# A minibinder for a helical face of 7,8-dihydroneopterin aldolase

The surface covered by this binder is a set of neighbouring helices and their adjoining loops on 7,8-dihydroneopterin aldolase from Alphaproteobacteria. It mixes nonpolar side chains, including a tryptophan, with glutamines and charged residues.

Target sequence: MAHGRCARRRRMNIRQSTIFVRGLRVDASIGVYPHEHESTQPIFINVRLDLGDTPPPVDDRLGETIDYEAVANQAKLLAKQGHVQLVETLAERLANWCLEDPRVKAVTVRIEKPNALAAADAAGVEITRVCDGKETR

Starting binder, 86 residues: MNLNELELVGEITIIDDDGEERTYYVYKRPGEDSMVFVFREDGELVYYLLSIEALANLRNAPSFNLFVDGKVVEVKREQIKSIIIR

The predicted pose of the binder on its target:
């Protein structure tokens, strides 16, 4: 295949690869009300990283993928480093950190406060950030 | 985390809000092309990244947050004086 048309076309399917952390529980000092400053509350952090067509690993090495434990640890770190008034602030900080890695083409962060509304399972925020285009909000 | 077991792979120099130059040192685990860890000179872990390639991209966002002495320190991309990858 001197000019490579056939073999490369067989693999032109778009491959979408994701890394995720789902339901990460953190006891966080978060919220705008006075009682929220006096104690922590549970939140659940969910992260999805869209890697696009990043090549599959070939050498079975951790550097060939994104370490989801690192993502979980960063989420916990951001949630625990002092009081945060808005869940949106925490979500944006985590998303920005994820987007530093060029393999991350988009990130979705959802943060849930299960105790925010008596009649609901949770309230919170979900944001999606895309590294190569206009922000979608 | 024991710095003696890590490999130095880079440096980040910033100009802080007081105008002072601060240099942070970037390490990785030997033999791994994975997470990198950012330390202050005294050995405090102040940041980490998913890969060494993420280090080159720190200027792509408007800012990032260091964790220094238990506090969030926002670093705007204009404050980054240099990034060295060894």
């Amino acid at each position: 295949m001197a000019h490579g048309r056939c073999a490369r076309r067989r693999r032109m399917n778009i491959r979408q690869s994701t890394i995720f952390v789902r339901g990460l529980r953190v006891d966080a000092s978060i919220g705008v009300y006075p009682h929220e400053h006096e104690s922590t509350q549970p939140i659940f952090i969910n992260v999805r990283l869209d890697l696009g067509d990043t090549p599959p690993p070939v050498d079975d090495r951790l550097g060939e993928t994104i370490d989801y434990e690192a993502v979980a640890n960063q989420a916990k770190l951001l949630a625990k480093q002092g009081h945060v008034q808005l869940v949106e602030t925490l979500a944006e900080r985590l998303a920005n950190w994820c987007l530093e890695d060029p393999r991350v083409k988009a990130v979705t962060v959802r943060i849930e406060k299960p105790n925010a509304l008596a009649a609901a399972d949770a309230a919170g925020v979900e944001i999606t950030r895309v590294c190569d285009g206009k922000e979608t909000r | 985390m024991n710095l003696n077991e890590l490999e130095l792979v880079g440096e980040i120099t910033i100009i802080d809000d007081d105008g002072e130059e601060r240099t942070y040192y970037v390490y990785k685990r030997p033999g791994e092309d994975s997470m990198v860890f950012v330390f202050r000179e005294d050995g405090e872990l102040v940041y980490y990244l998913l890969s060494i390639e993420a280090l080159a991209n720190l200027r792509n966002a408007p800012s990032f947050n260091l964790f220094v002495d238990g506090k969030v320190v926002e670093v705007k991309r204009e404050q980054i004086k240099s990034i060295i990858i060894r």

All structures and outcomes here express a computational prediction of the interface, and none comes from an experiment. Each design is made from the best design so far and compared with it. Target residues are always identified as such, and all others belong to the binder.

## The fourth strand and nearby loops

The first design combines two loop substitutions, Glu32Trp/Leu50Val. Glu32 only grazes target Arg61, while Leu50 rests against target Ile66, Trp97 and Asp101. Predicted binding is much weaker, and the binder can no longer be placed reliably. Valine may be too short to fill the leucine's space, although the new tryptophan could also be responsible.

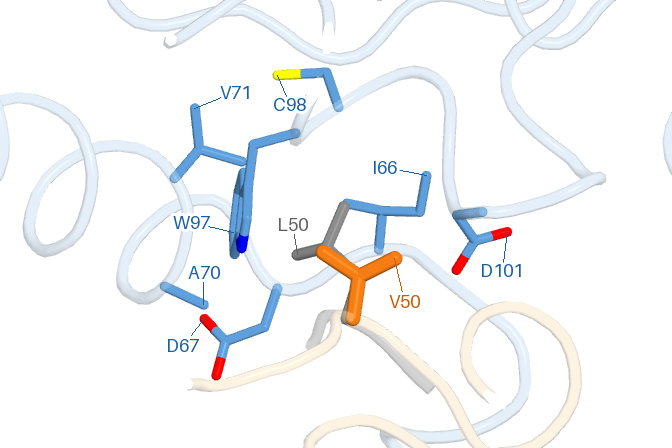
Leu50Val is laid onto the earlier pose near target Ile66, Trp97 and Asp101, with the old side chain gray, the new one orange and target residues blue. Throughout, dashed lines are the polar contacts of just the one model drawn; only those that persist from model to model count as bonds in the text.

In Tyr47Ser/Glu53Ala, the original tyrosine on the fourth strand lies against target Trp97 and Glu100 and hydrogen bonds to the latter. Glu53, in the helix, touches target Pro102. The pair is expected to enhance affinity greatly, and both substitutions are carried forward.

Ser47 now hydrogen bonds to target Gln74, and Ala53 keeps the proline contact. The neighbouring Tyr48 trades packing on target Trp97 for target Leu77 and rearranges its hydrogen bonds. A smaller residue at 47 may let the strand settle better, and removing Glu53 may ease repulsion near target Glu100 and Asp101, but the two effects cannot be separated.

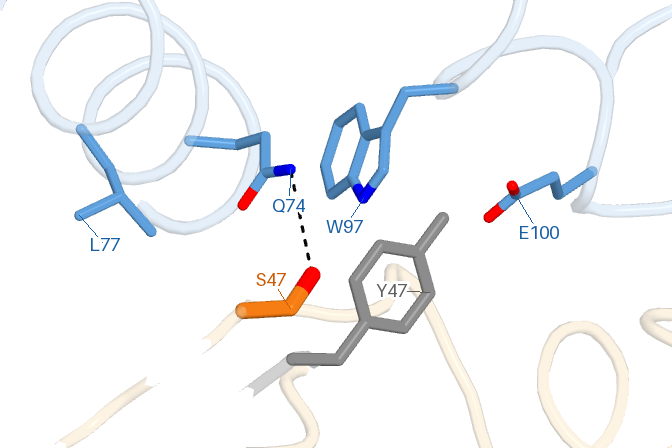
Tyr47Ser is shown with target Gln74, Leu77, Trp97 and Glu100.

Leu49Ile/Leu50Phe alters adjacent leucines: Leu49 has marginal contact with target Trp97 and Glu100, and Leu50 sits against target Ile66, Trp97 and Asp101. This design is expected to reduce affinity sharply. No dependable bound arrangement emerges. The phenyl ring may be too bulky for the site, though an effect of Ile49 is not excluded.

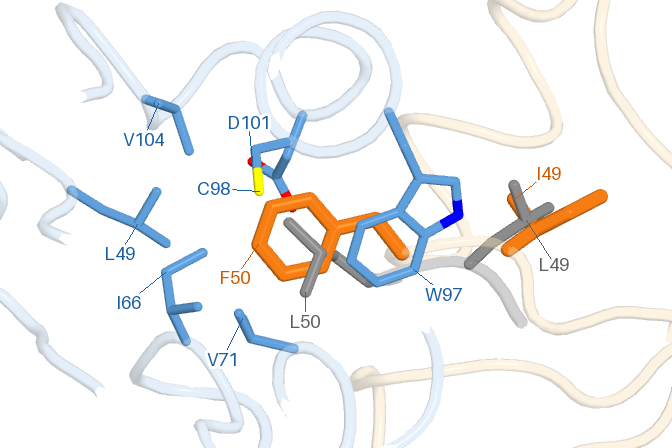
Leu49Ile and Leu50Phe appear with target Ile66, Val71, Trp97 and Asp101.

Ser34Asp/Lys71Asn replaces a loop serine that touches target Leu62 and a sixth-strand lysine that brushes target Gln81. Predicted binding is about the same, so neither is kept. Asn71 makes a backbone hydrogen bond to target Gln81, while Asp34 retains its packing but approaches the like charge of target Asp67. Small gains and costs may cancel.

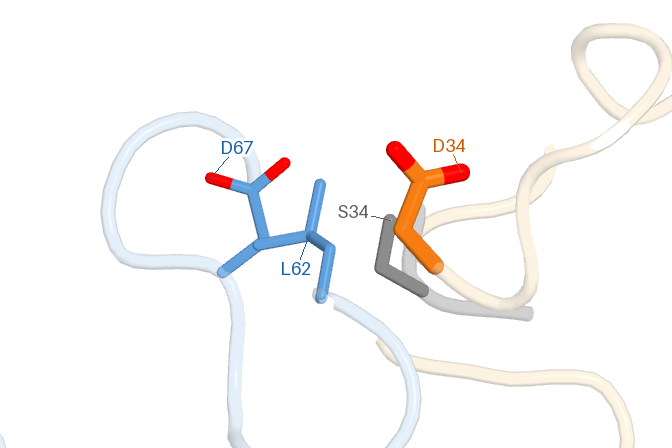
Ser34Asp is drawn beside target Leu62 and Asp67.

Tyr48Ala removes a ring from the fourth strand. The tyrosine lies along target Asn73, Gln74 and Leu77, and its backbone hydrogen bonds to target Gln74 and Trp97. Without it, predicted binding is far weaker. Alanine keeps only the backbone bond to target Trp97, and Ser47 and Met35 each lose a contact too. The ring therefore seems both to cover the target helix and to steady the surrounding interface.

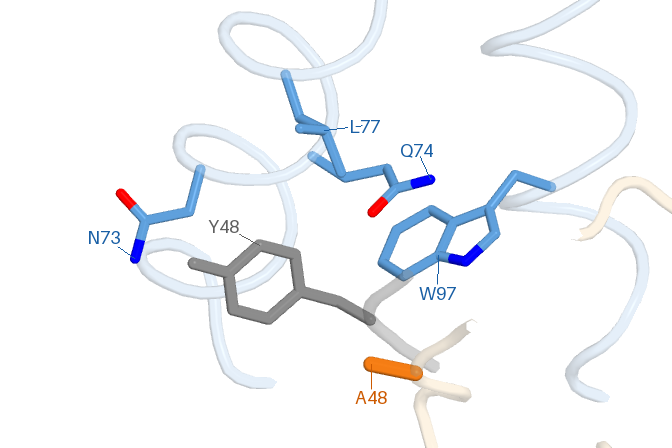
Tyr48Ala is shown against target Asn73, Gln74, Leu77 and Trp97.

Leu50Ala changes only the leucine that meets target Ile66, Trp97 and Asp101. Expected affinity falls steeply, and the binder's position becomes uncertain. This isolates Leu50 as important, probably because it buries nonpolar surface that a methyl group cannot reach. The valine and phenylalanine designs are consistent with a site that selects for shape as well.

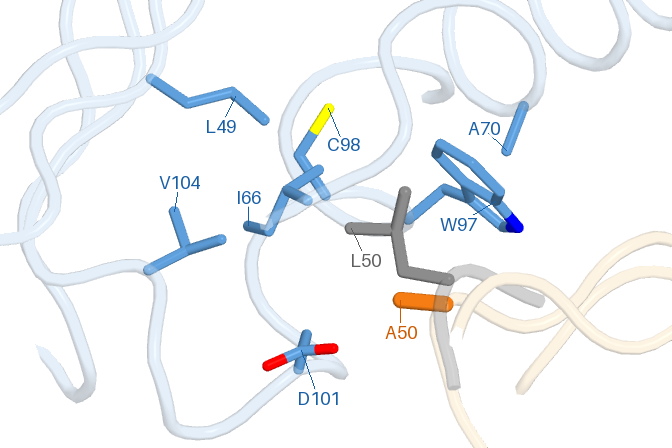
Leu50Ala is overlaid on the earlier pose among target Ile66, Ala70, Trp97 and Asp101.

Glu32Met/Met35Ala changes one loop in two places. Glu32 scarcely reaches target Leu62, whereas Met35 lies across target Glu69 and Ala70. Much weaker binding is predicted, with no reliable complex to inspect. Lost methionine packing is a plausible cause, but Met32 may contribute.

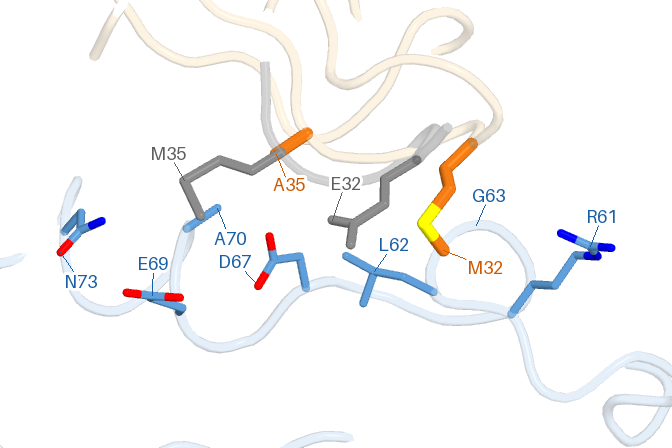
Glu32Met and Met35Ala appear near target Leu62, Glu69 and Ala70.

## The binder's helix and the loop beyond it

Ala61Arg lengthens a loop residue that has no consistent contact with the target. Predicted binding is stronger, and this becomes the best design so far. The arginine reaches target Leu99 and Glu100 and packs against them, which likely explains the gain. Its positive charge may also suit this acidic area, although no salt bridge is seen.

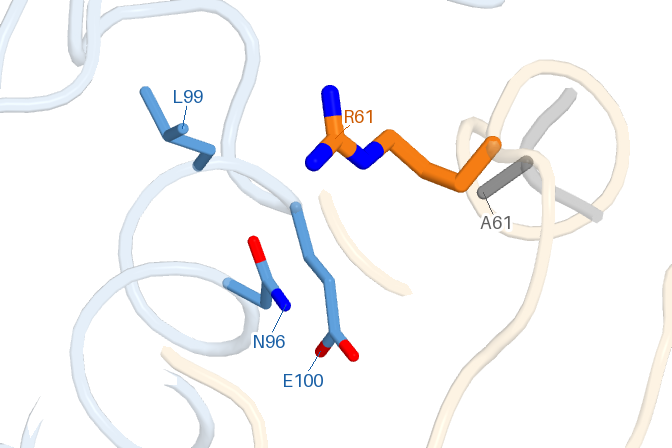
Ala61Arg is shown with target Asn96, Leu99 and Glu100.

Ala53Ile/Arg61Asn replaces the alanine on target Pro102 and the arginine on target Leu99 and Glu100. The combination is expected to reduce affinity. Ile53 adds contact with target Arg103, but Asn61 hardly reaches the arginine's partners. Lost reach at 61 would agree with the previous design, though the isoleucine may carry its own cost.

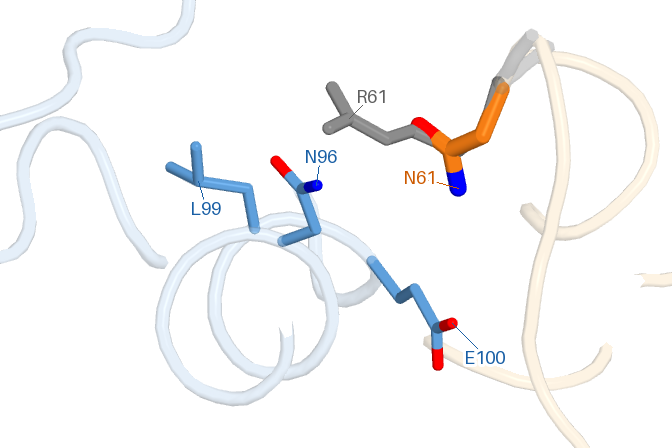
Arg61Asn is drawn near target Asn96, Leu99 and Glu100.

In Ala54Tyr/Val72Glu, the helix alanine sits against target Glu100 and Asp101, and the sixth-strand valine touches target Gln81 and Arg93. Predicted binding is far weaker, and no trustworthy placement is found. Tyrosine may not fit where the helix lies so close to the target, or glutamate may disrupt the valine's packing.

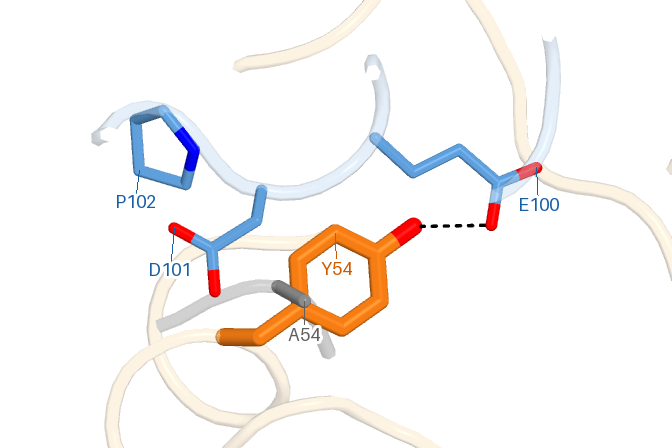
Ala54Tyr appears with target Glu100, Asp101 and Pro102.

Arg61Lys exchanges the side chain lying on target Leu99 and Glu100 for another positive one. Expected affinity is essentially unchanged, and arginine stays. Lysine still packs against target Glu100 and hydrogen bonds to the backbone of target Leu99, suggesting that either long, basic residue serves here.

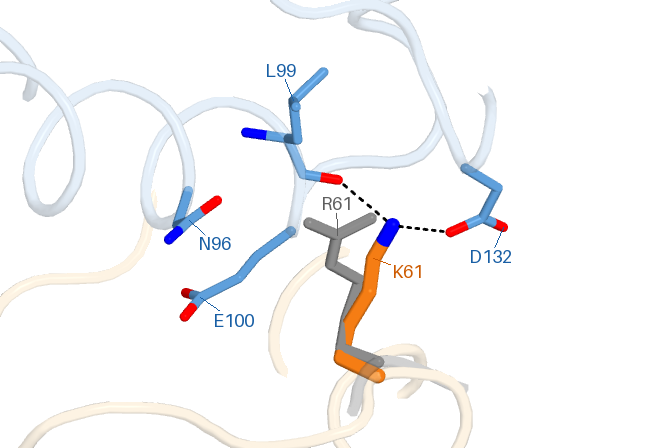
Arg61Lys is shown beside target Asn96, Leu99 and Glu100.

## The sheet and loops at either end of the site

Phe67Val/Gly70Asn alters a fifth-strand phenylalanine that contacts target Leu77, Leu78 and Gln81, and a loop glycine that skims target Gln81 and Gly82. Stronger binding is predicted, and both substitutions join the best design so far.

Val67 retains only target Leu77, while Asn70 rests on target Gln81 and forms a backbone-to-backbone hydrogen bond with target Gly82. Ser47 and Lys71 each lose a hydrogen bond. The gain might come from a better fit of the smaller valine or from the new loop contacts, and this design alone cannot tell which.

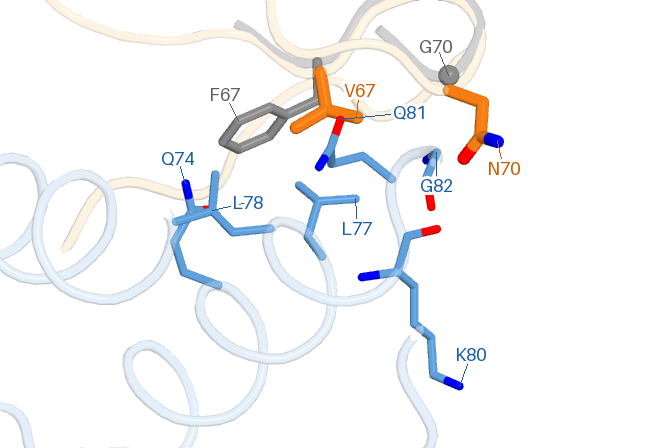
Phe67Val and Gly70Asn are drawn with target Leu77, Leu78, Gln81 and Gly82.

Met35Trp enlarges the loop residue that covers target Glu69 and Ala70. Predicted binding holds level, so methionine remains. Tryptophan keeps both contacts, extends to target Asp67 and Asn73, and hydrogen bonds to that aspartate. The contacts do not explain why the wider footprint brings no benefit.

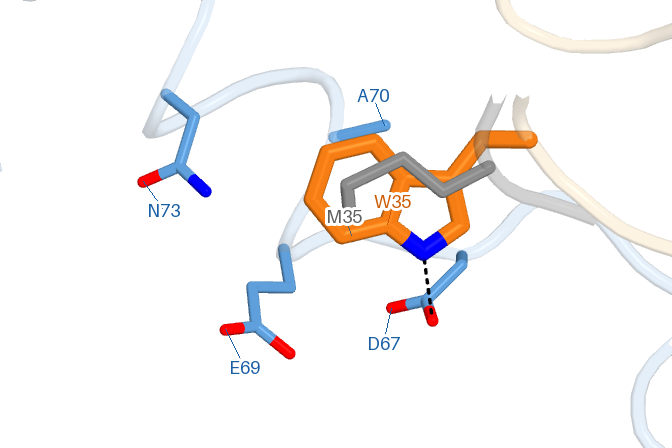
Met35Trp appears against target Asp67, Glu69, Ala70 and Asn73.

Asn65Thr/Asn70Gly replaces a fifth-strand asparagine that just reaches target Arg93, along with the loop asparagine that engages target Gln81 and Gly82. Expected affinity is about the same, and the pair is not adopted. Both new residues touch the target only lightly. Unless Thr65 compensates, the Asn70 contacts are dispensable, which points to Val67 as the likelier source of the earlier gain.

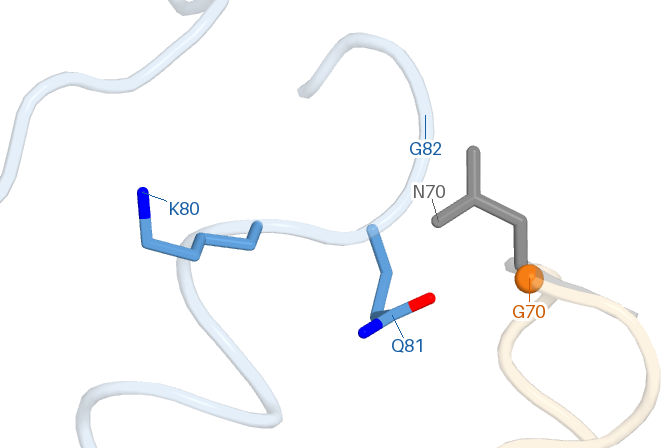
Asn70Gly is shown with target Lys80, Gln81 and Gly82.

## Polar residues along the target's face

Ser47Asn changes a serine that by now only brushes target Gln74, Leu77 and Trp97. Predicted binding shows no clear change, and serine is retained. Asparagine restores a hydrogen bond to target Gln74. Such a bond may add little because both partners could otherwise bond to water.

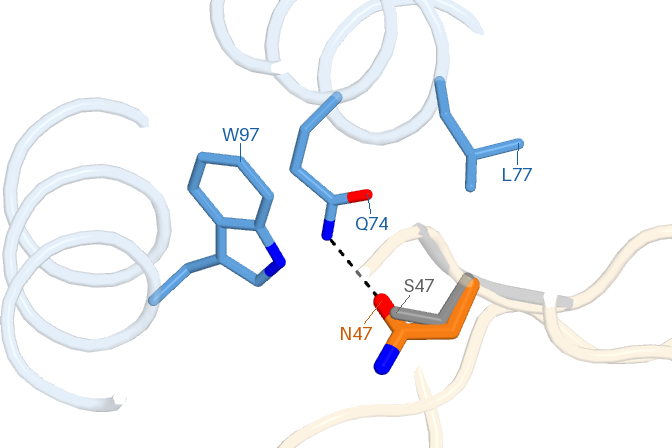
Ser47Asn is drawn near target Gln74, Leu77 and Trp97.

Ala54Lys/Pro62Gln replaces the helix alanine facing target Glu100 and Asp101 and a loop proline with no lasting target contact. This design is expected to reduce affinity greatly. Lys54 forms a salt bridge with target Glu100 and a hydrogen bond to the backbone of target Trp97, while Gln62 remains unengaged.

However, Ser51, Ala53 and Asn57 lose their respective contacts with target Asp101, Pro102 and Glu100. As with tyrosine, a large residue at 54 probably displaces the helix, even when its charge is complementary. Removing the proline could also loosen the loop.

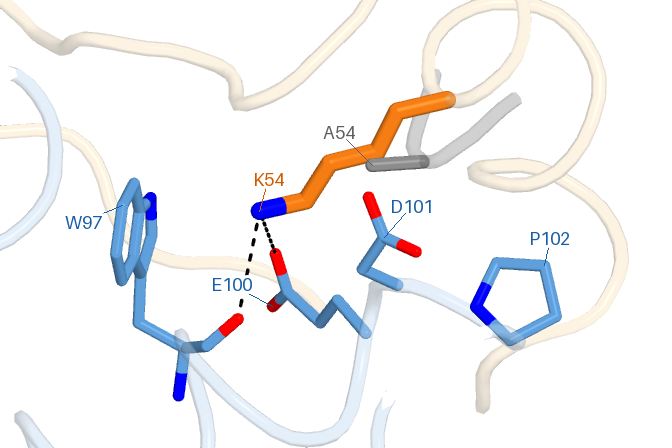
Ala54Lys appears with target Trp97, Glu100, Asp101 and Pro102.

Lys71Leu puts a nonpolar residue in place of the sixth-strand lysine that grazes target Gln81. Predicted binding is much as before, and lysine stays. Leucine makes the same glancing contact, so this side chain seems to contribute little.

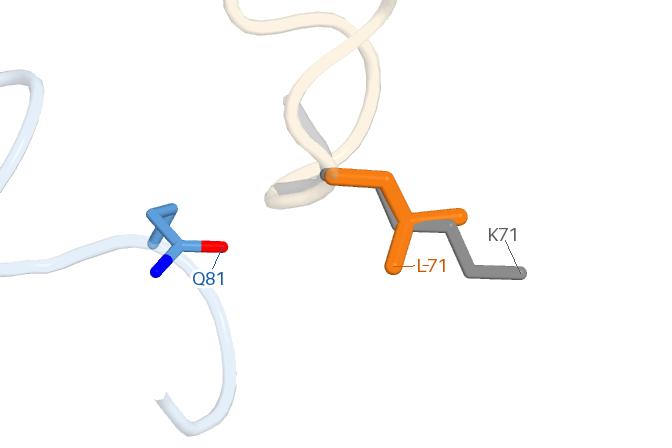
Lys71Leu is shown beside target Gln81.

## The interface as a whole

The best design overall carries Tyr47Ser/Glu53Ala/Ala61Arg/Phe67Val/Gly70Asn. Its interface is modelled with confidence, and its predicted binding is far stronger than that of the starting binder.

Final sequence: MNLNELELVGEITIIDDDGEERTYYVYKRPGEDSMVFVFREDGELVSYLLSIAALANLRNRPSFNLVVDNKVVEVKREQIKSIIIR

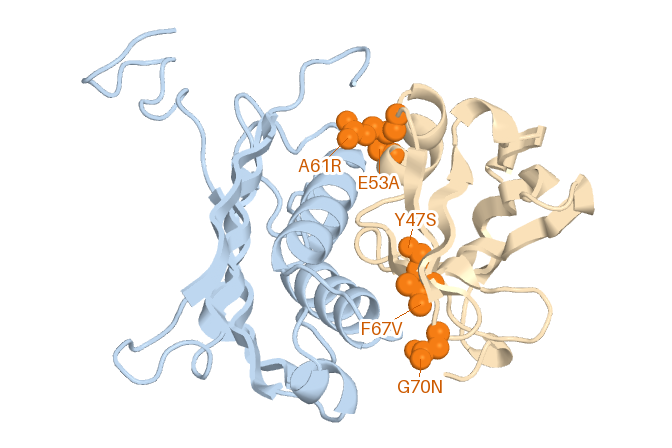
The final complex is shown with the target pale blue, the binder pale orange and the side chains that differ from the start as orange spheres.

The predictions favor a binder built around two anchors: a leucine at 50 against target Ile66 and Trp97, and a tyrosine at 48 along target Asn73, Gln74 and Leu77. Beside them, they favor a closely seated helix with alanine at 54, where Ser51 and Asn57 can hydrogen bond to target Asp101 and Glu100. A small polar residue at 47 does well in combination with alanine at 53.

Toward the edges, the predictions favor arginine or lysine at 61, a sizeable nonpolar residue such as methionine or tryptophan at 35, and probably a compact valine at 67. Positions 34, 65, 70 and 71 tolerate the alternatives tried. The changes to avoid are trimming either anchor and, on the evidence of paired substitutions, reshaping Leu50, shortening Met35 or enlarging Ala54. An extra hydrogen bond or salt bridge is not by itself a reason to expect stronger binding, least of all when it disturbs the packing around it.